Design review: a nanobody against a Chloroflexota helix-hairpin-helix protein

A phenylalanine on one of the target's helices offers an aromatic surface in a site otherwise rich in polar and basic side chains. The target is a helix-hairpin-helix DNA-binding motif class 1 domain-containing protein from Chloroflexota, and the binder is a nanobody of 115 residues.

Target sequence: MTQFVVGAVGDTDQELLSLSSRLYRHYELTRAYYSGFSPVIQTPFENLPATDPLREHRLYQASFLLRDYGWKVEDLPFLSDGNMELALDPKRAWAERYLREAPVEIMTARREQLLRVPGIGPVGADAILKARRQGHLTDLSHLRQLNIRAPEQAAPYILLDGHRPAMQMNLFT

Starting binder sequence: QLQLVESGGGLVQAGGSMRLSCAASRNVISDTLGWHRQAPGKQRELVAKIFFRVNEYADSVKGRFTISRDNTKNTVYLQMNSLKVEDTAVYYCAADDFRDDDIYWGQGTQVTVSS

Backbone model:
């Protein structure tokens, strides 16, 4: 049971996510009870006060970045009030803030940097790391050949061997 | 990896109704789910998408189509009413999967609206 008493932790996203990050690290829980998705038992956010339910989903997404992507709480794109915006998921909000003007070079970036790019998850990042040892990745079609199925999501935030990729319509925008 | 399987397509007379279903192989509660279609000779286009409780529709289907989801069954639906011949297309289920940060597509189901 990961229920938190309201007021003991505070109510900003930054405070909530800092607590959940310590719980993951403190317990060193590598147990099977991370198997299966159970909002009643396995989420520290299940008993938040009556709030915007979209906020709950953004907290879930941020927790996933902390747990599975290796993000630190300090990396999350909090606004000045300690909360994340609701309009974008936290990965995309971070990329909009930091990667538009400092894109990630696919041919040289470390795995951690690749995982910051929208459209590049853990499998895609590992595929890029492997493929770039074999040749140059110069075109979005090369990413698609690596089973990165919507590389246009990444396009605003990357360089391909030193060049910005051509922008294409995103079918999910 | 996430797999999506569509069902419910087929032949229907204009003015009729049809319901498409898309079953996901795992929990998709934090993902954006959608329906796209591709008519012969046209580009694939968004028909409807759903994230949480926010639904969006193409202008051409507003008021006739309804997207919904059942999170206990990991299933998304497209209810299509007042069907027109122009709705004839292959309909694809899609998921923008936050967990993998990738998009997944079903194989598509044919919808044919006869006059």
């Amino acid at each position: 049971m990961t229920q938190f008493v309201v007021g003991a932790v505070g109510d900003t996203d930054q405070e909530l996510l800092s607590l959940s990050s310590r719980l993951y690290r403190h317990y060193e829980l590598t147990r099977a009870y991370y198997s299966g998705f159970s909002p009643v038992i396995q989420t520290p956010f299940e008993n938040l006060p009556a709030t915007d339910p979209l906020r709950e989903h953004r907290l879930y997404q941020a927790s996933f970045l902390l747990r599975d992507y290796g993000w630190k709480v300090e990396d999350l794109p909090f606004l000045s009030d300690g909360n994340m915006e609701l309009a974008l998921d936290p990965k995309r909000a971070w990329a909009e803030r930091y990667l538009r003007e400092a894109p990630v070079e696919i041919m040289t970036a470390r795995r951690e940097q690749l995982l910051r790019v929208p459209g590049i998850g853990p499998v895609g990042a590992d595929a890029i790391l492997k493929a770039r040892r074999q040749g140059h990745l110069t075109d979005l079609s090369h990413l698609r050949q690596l089973n990165i199925r919507a590389p246009e999501q990444a396009a605003p935030y990357i360089l391909l061997d030193g060049h910005r990729p051509a922008m294409q319509m995103n079918l999910f925008t | 990896q996430l797999q999506l399987v569509e069902s419910g397509g087929g032949l229907v007379q204009a003015g009729g109704s049809m319901r498409l279903s898309c079953a996901a192989s795992r929990n998709v509660i934090s993902d954006t789910l959608g329906w796209h279609r591709q008519a012969p000779g046209k580009q694939r286009e968004l028909v409807a998408k759903i994230f949480f409780r926010v639904n969006e529709y193409a202008d051409s289907v507003k008021g006739r189509f309804t997207i919904s989801r059942d999170n206990t069954k990991n299933t998304v639906y497209l209810q299509m009413n007042s069907l027109k011949v122009e709705d004839t297309a292959v309909y694809y289920c899609a998921a923008d999967d936050f967990r993998d940060d990738d998009i997944y597509w079903g194989q598509g189901t044919q919808v044919t609206v006869s006059s």

All structures and binding outcomes here are computational estimates, and none has been measured. Numbering runs sequentially along each chain and follows no antibody scheme. Each mutant is compared with the parent sequence, meaning the best design up to that point.

At the start, CDR3 makes most of the contacts. Binder F98 and R99 meet the target's phenylalanine, F64, while binder D101 pairs with target K91 and R92, and binder D102 with target R149. CDR1 and CDR2 lie against target H57.

Were the binder to take on F to R at position 52 and F to Q at position 98, the predicted result would be a loss of binding. In the parent, F52 of CDR2 rests on target P53 and H57, and F98 sits among target Q61, F64, L65, D89 and K91. With both rings replaced, the binder has no reliable placement, and neither substitution can be blamed alone.

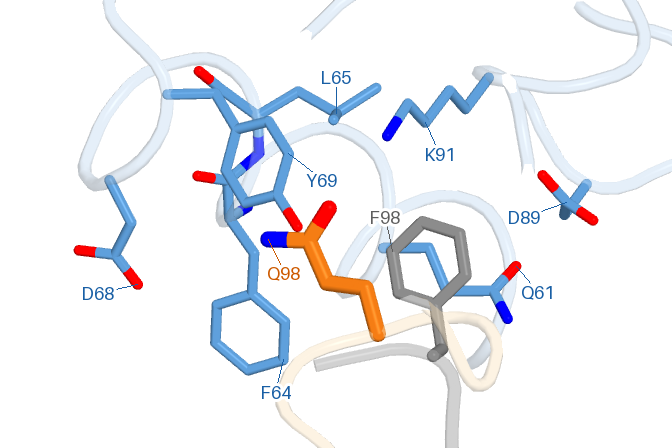
F to Q at position 98, with the old side chain gray, the new one orange and target residues, including Q61, F64 and L65, blue. The close-ups each come from a single predicted structure, whose polar contacts are dashed; only those that persist from model to model count as bonds in the text.

The form with Y to I at position 104 is predicted to grip the target about as tightly as the parent, which stays. The CDR3 tyrosine lies against target R149, which isoleucine only grazes. Binder D102 also stops packing there, while binder R53 gains contact with target P53. The ring appears dispensable.

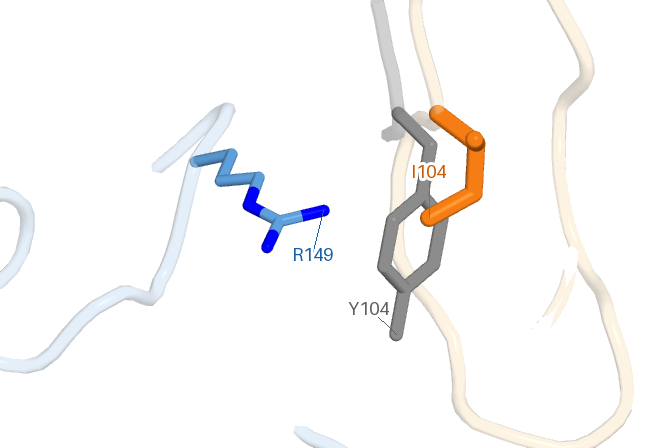
Y to I at position 104, beside target R149.

For R to I at position 99, the computed effect is unfavorable for binding. The arginine lies against target F64, and its backbone hydrogen-bonds to target Y69. Isoleucine offers the same backbone, yet no dependable complex emerges, suggesting that a short, branched hydrocarbon cannot stand in for the long, charged side chain.

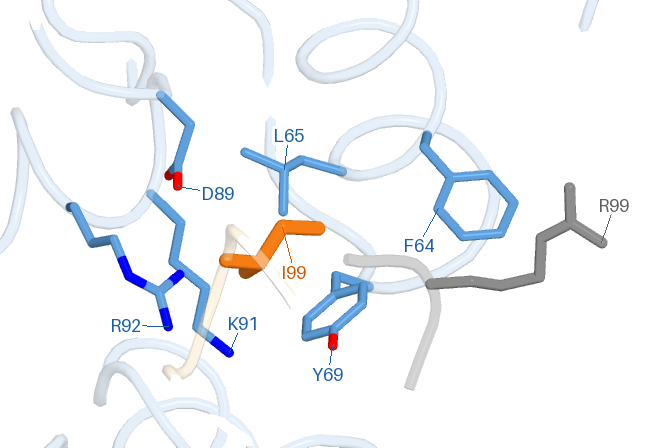
R to I at position 99, laid onto the parent's pose near target F64, L65 and Y69.

With F to N at position 98, the expected result is a loss of binding. Asparagine is small and polar, and probably cannot cover target F64 and L65 as the ring does. The model finds no settled position for this mutant.

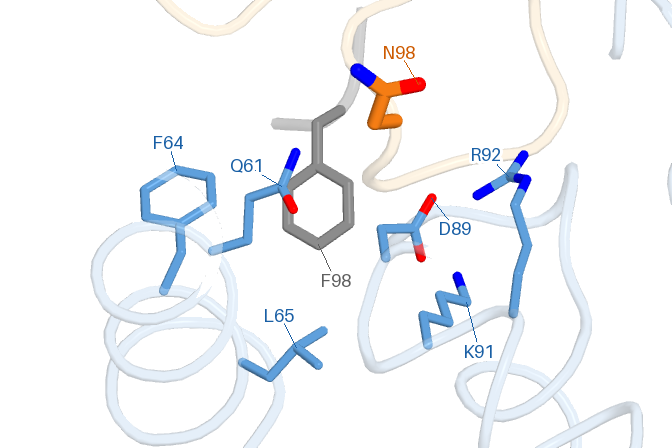
F to N at position 98, laid onto the parent's pose among target Q61, F64, L65 and K91.

The mutant with D to E at position 101 holds the target about as tightly in the model, and the parent sequence is kept. Glutamate preserves the salt bridges to target K91 and R92 and the hydrogen bond to the backbone of target G119. Its extra methylene comes with added contact at target I120 and G121, to no evident benefit.

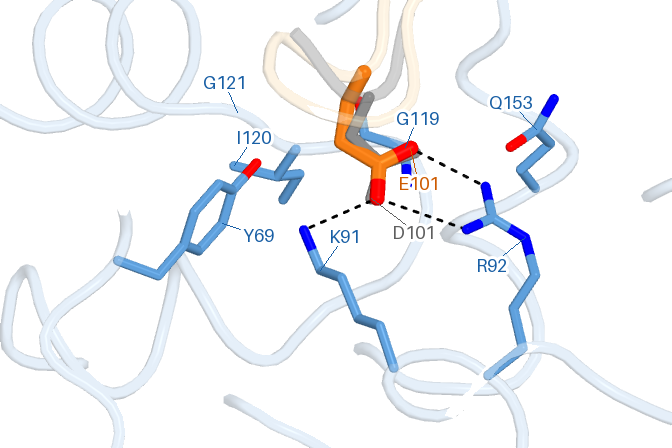
D to E at position 101, with target K91, R92, G119, I120 and G121.

The substitution F to H at position 98 has an unfavorable predicted effect on binding. Histidine keeps a flat ring, but a smaller and more polar one, and the binder's placement becomes uncertain. The patch around target F64 and L65 seems to need more than aromatic character alone.

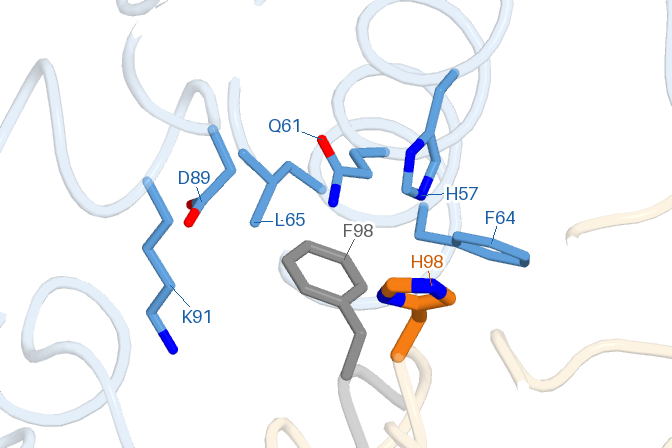
F to H at position 98, with target Q61, F64, L65 and K91.

Were the binder to carry D to F at position 102, predicted binding would fall. The aspartate forms a salt bridge with target R149 and a hydrogen bond to its backbone. Phenylalanine can stack on an arginine in principle, but its side chain can make neither of those bonds, and no convincing complex results.

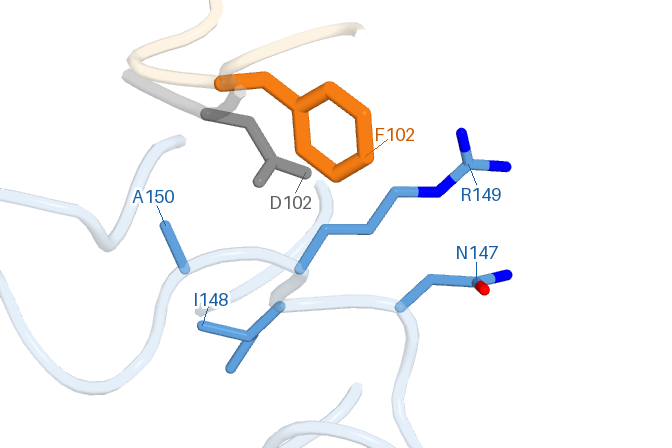
D to F at position 102, with target N147, I148, R149 and A150.

The form with D to N at position 101 is expected to grip less tightly. Asparagine is nearly the shape of aspartate but has no charge to offer target K91 and R92, and the binder cannot be placed reliably. Since glutamate is tolerated, charge probably matters more here than length.

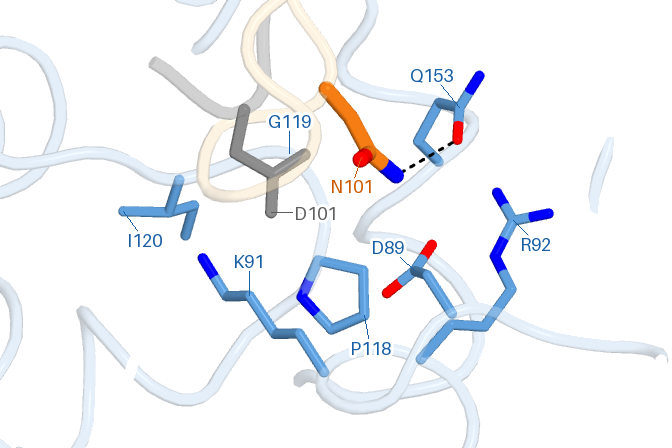
D to N at position 101, with target K91, R92, P118 and G119.

For R to M at position 99, the modelled effect is unfavorable for binding. Methionine is long and unbranched, a fair imitation of the arginine's stem, yet it too leaves the complex unresolved. Hydrophobic contact with target F64 seems insufficient, and the charged tip may matter in a way the parent's contacts do not show.

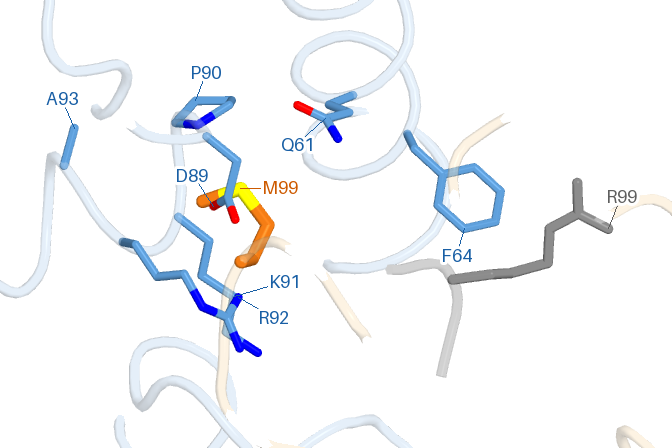
R to M at position 99, laid onto the parent's pose near target F64, D89 and K91.

If the binder takes on F to G at position 98, the predicted result is weaker binding. Glycine leaves nothing to fill the space between target F64, L65 and K91, and it may also loosen CDR3. No well-defined complex remains.

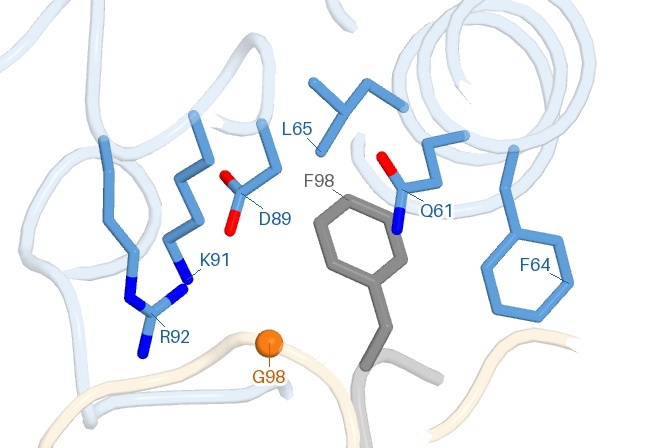
F to G at position 98, laid onto the parent's pose among target Q61, F64, L65 and K91.

The mutant combining R to V at position 99 with Y to D at position 104 is computed to hold the target less tightly. It replaces side chains that lie on target F64 and R149, respectively, and its docking is uncertain. The other losses at position 99 make valine a plausible cause, but the two effects are not separated.

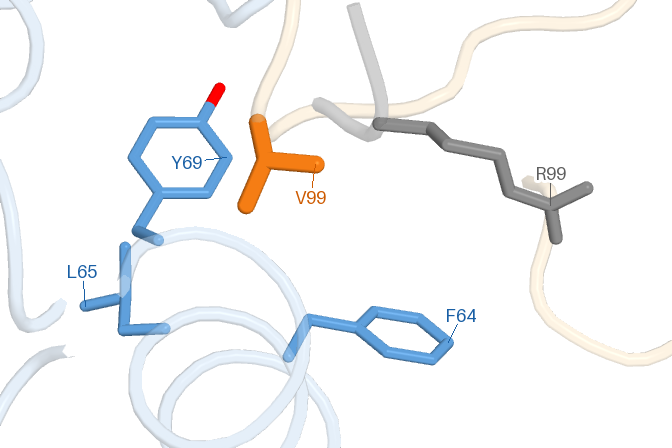
R to V at position 99, with target F64, L65 and Y69.

For F to L at position 51 together with D to T at position 96, the predicted effect on binding is unfavorable. F51 in CDR2 only brushes target L54, H57, R58 and Q61, and D96 in CDR3 hardly reaches target Q153. Such light contacts do not explain why the mutant lacks a settled placement.

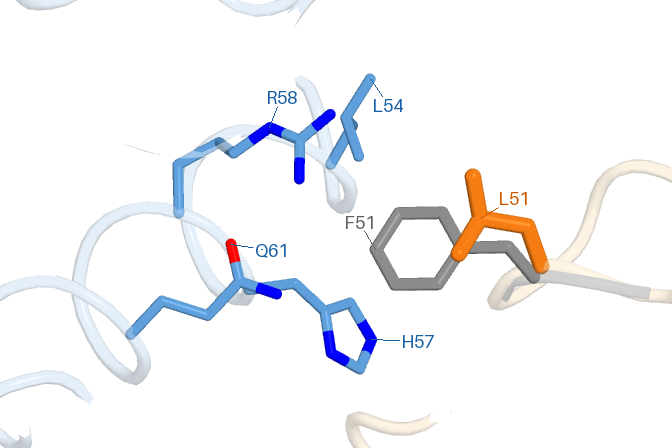
F to L at position 51, laid onto the parent's pose near target L54, H57, R58 and Q61.

Were the binder to take on S to D at position 30, the result would be a large improvement in predicted binding. The CDR1 serine only skims target H57, Y60 and Q61, whereas aspartate hydrogen-bonds to Y60 and presses against F64. In CDR3, binder D100 gains packing on target V123 and a hydrogen bond to its backbone. A carboxylate is a good partner for a tyrosine hydroxyl, and this anchor may help seat the other loops. This mutant becomes the parent sequence.

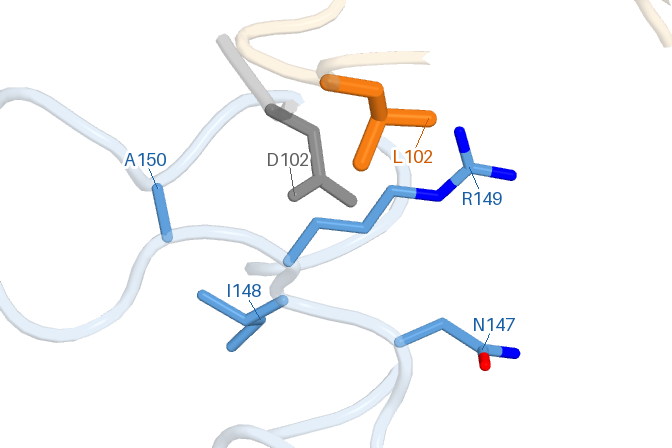
D to L at position 102, with target N147, I148, R149 and A150.



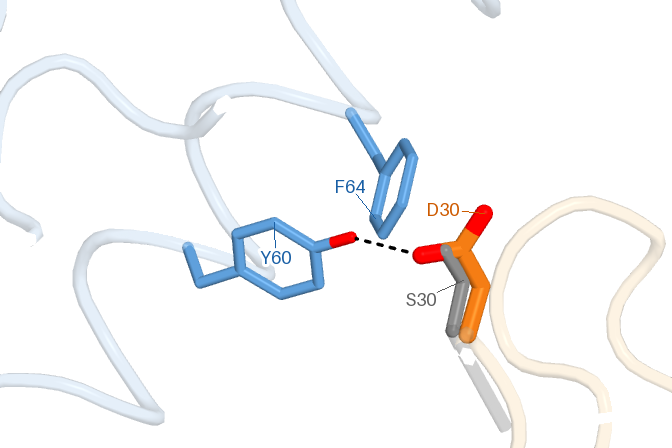
S to D at position 30, with the old binder laid onto the new pose beside target Y60 and F64.

One further comparison belongs just before that change, against the starting sequence: the form with D to L at position 102 is predicted to grip less tightly. Like phenylalanine, leucine cannot keep the aspartate's salt bridge or hydrogen bond with target R149, and it yields no reliable complex. Hydrophobic side chains seem ill suited here, and D102 is retained.

Added to the D30 parent, V to A at position 54 with D to N at position 100 has a favorable computed effect on binding. In CDR2, alanine keeps the valine's contact with target P53 but gives up L54. In CDR3, asparagine keeps a backbone-to-backbone hydrogen bond with target G121 but loses the contacts with V123. Binder T32 gains a hydrogen bond to target H57, which may reflect a better fit overall, though neither substitution can take the credit alone. Both are carried forward.

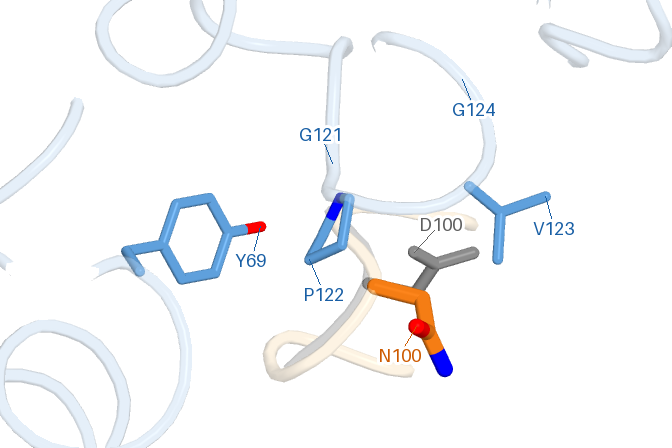
D to N at position 100, with target Y69, G121, P122 and V123.

With F to N at position 51, the expected result is a loss of binding. In the current parent, F51 lies against both H57 and Y60 of the target, and asparagine reaches only H57. Binder R99 also loses a salt bridge to target D68, and binder N100 its backbone bond to target G121. The ring may therefore steady the interface well beyond CDR2, and it stays.

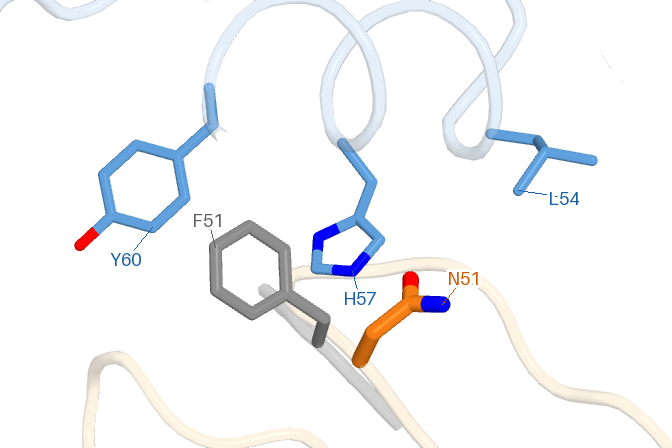
F to N at position 51, with target L54, H57 and Y60.

The form with F to R at position 52 is predicted to grip the target more tightly. Both side chains rest on target Y60, whose ring could favor an arginine's positive charge. Binder N100 gains packing on target G121. Binder R99 now lies against target D68, but loses its salt bridge there and its backbone bond to target Y69, and it approaches the like charge of target R67. These mixed changes do not clearly explain the gain. The substitution is kept, and its earlier failure may reflect the accompanying loss of F98 or the different parent.

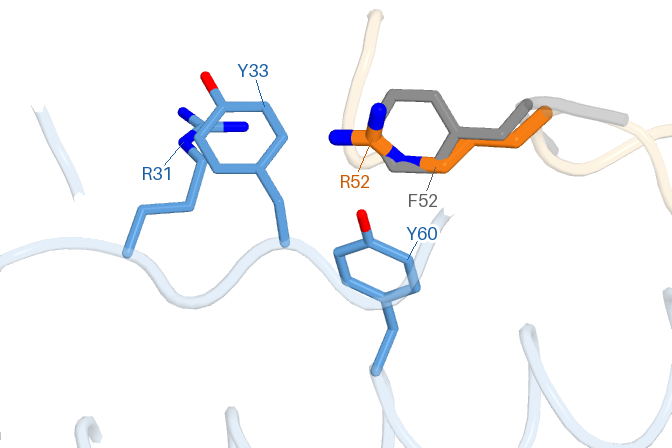
F to R at position 52, with target R31, Y33 and Y60.

The best design overall carries S to D at position 30, F to R at position 52, V to A at position 54 and D to N at position 100. Its predicted binding is far better than that of the start, and its modelled interface is well defined.

Final binder sequence: QLQLVESGGGLVQAGGSMRLSCAASRNVIDDTLGWHRQAPGKQRELVAKIFRRANEYADSVKGRFTISRDNTKNTVYLQMNSLKVEDTAVYYCAADDFRNDDIYWGQGTQVTVSS

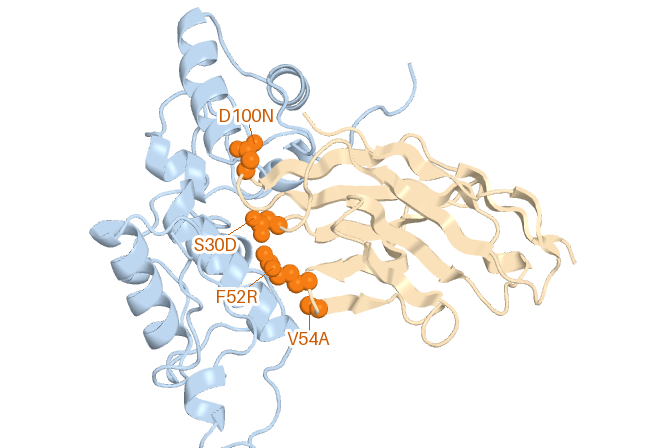
The whole final complex, with the target pale blue, the binder pale orange and the side chains that differ from the start as orange spheres.

The predictions favor a binder that surrounds target F64 and supplies acids to the basic residues nearby. In CDR3, that means phenylalanine at position 98 against target F64 and L65, arginine at 99, aspartate or glutamate at 101 for target K91 and R92, and aspartate at 102 beside target R149, although the final model shows only packing there. Position 104 tolerates isoleucine in place of tyrosine.

Along the target helix bearing H57 and Y60, the predictions favor aspartate at binder position 30, the one substitution with a large gain, with phenylalanine at 51 and, in that setting, arginine at 52. Alanine at 54 and asparagine at 100 are supported only as a pair, with the asparagine lying along target G121, P122 and V123 in the final model. The changes to avoid are smaller or more polar residues at 98, aliphatic replacements at 99, loss of the charge at 101, hydrophobic residues at 102 and a small polar side chain at 51.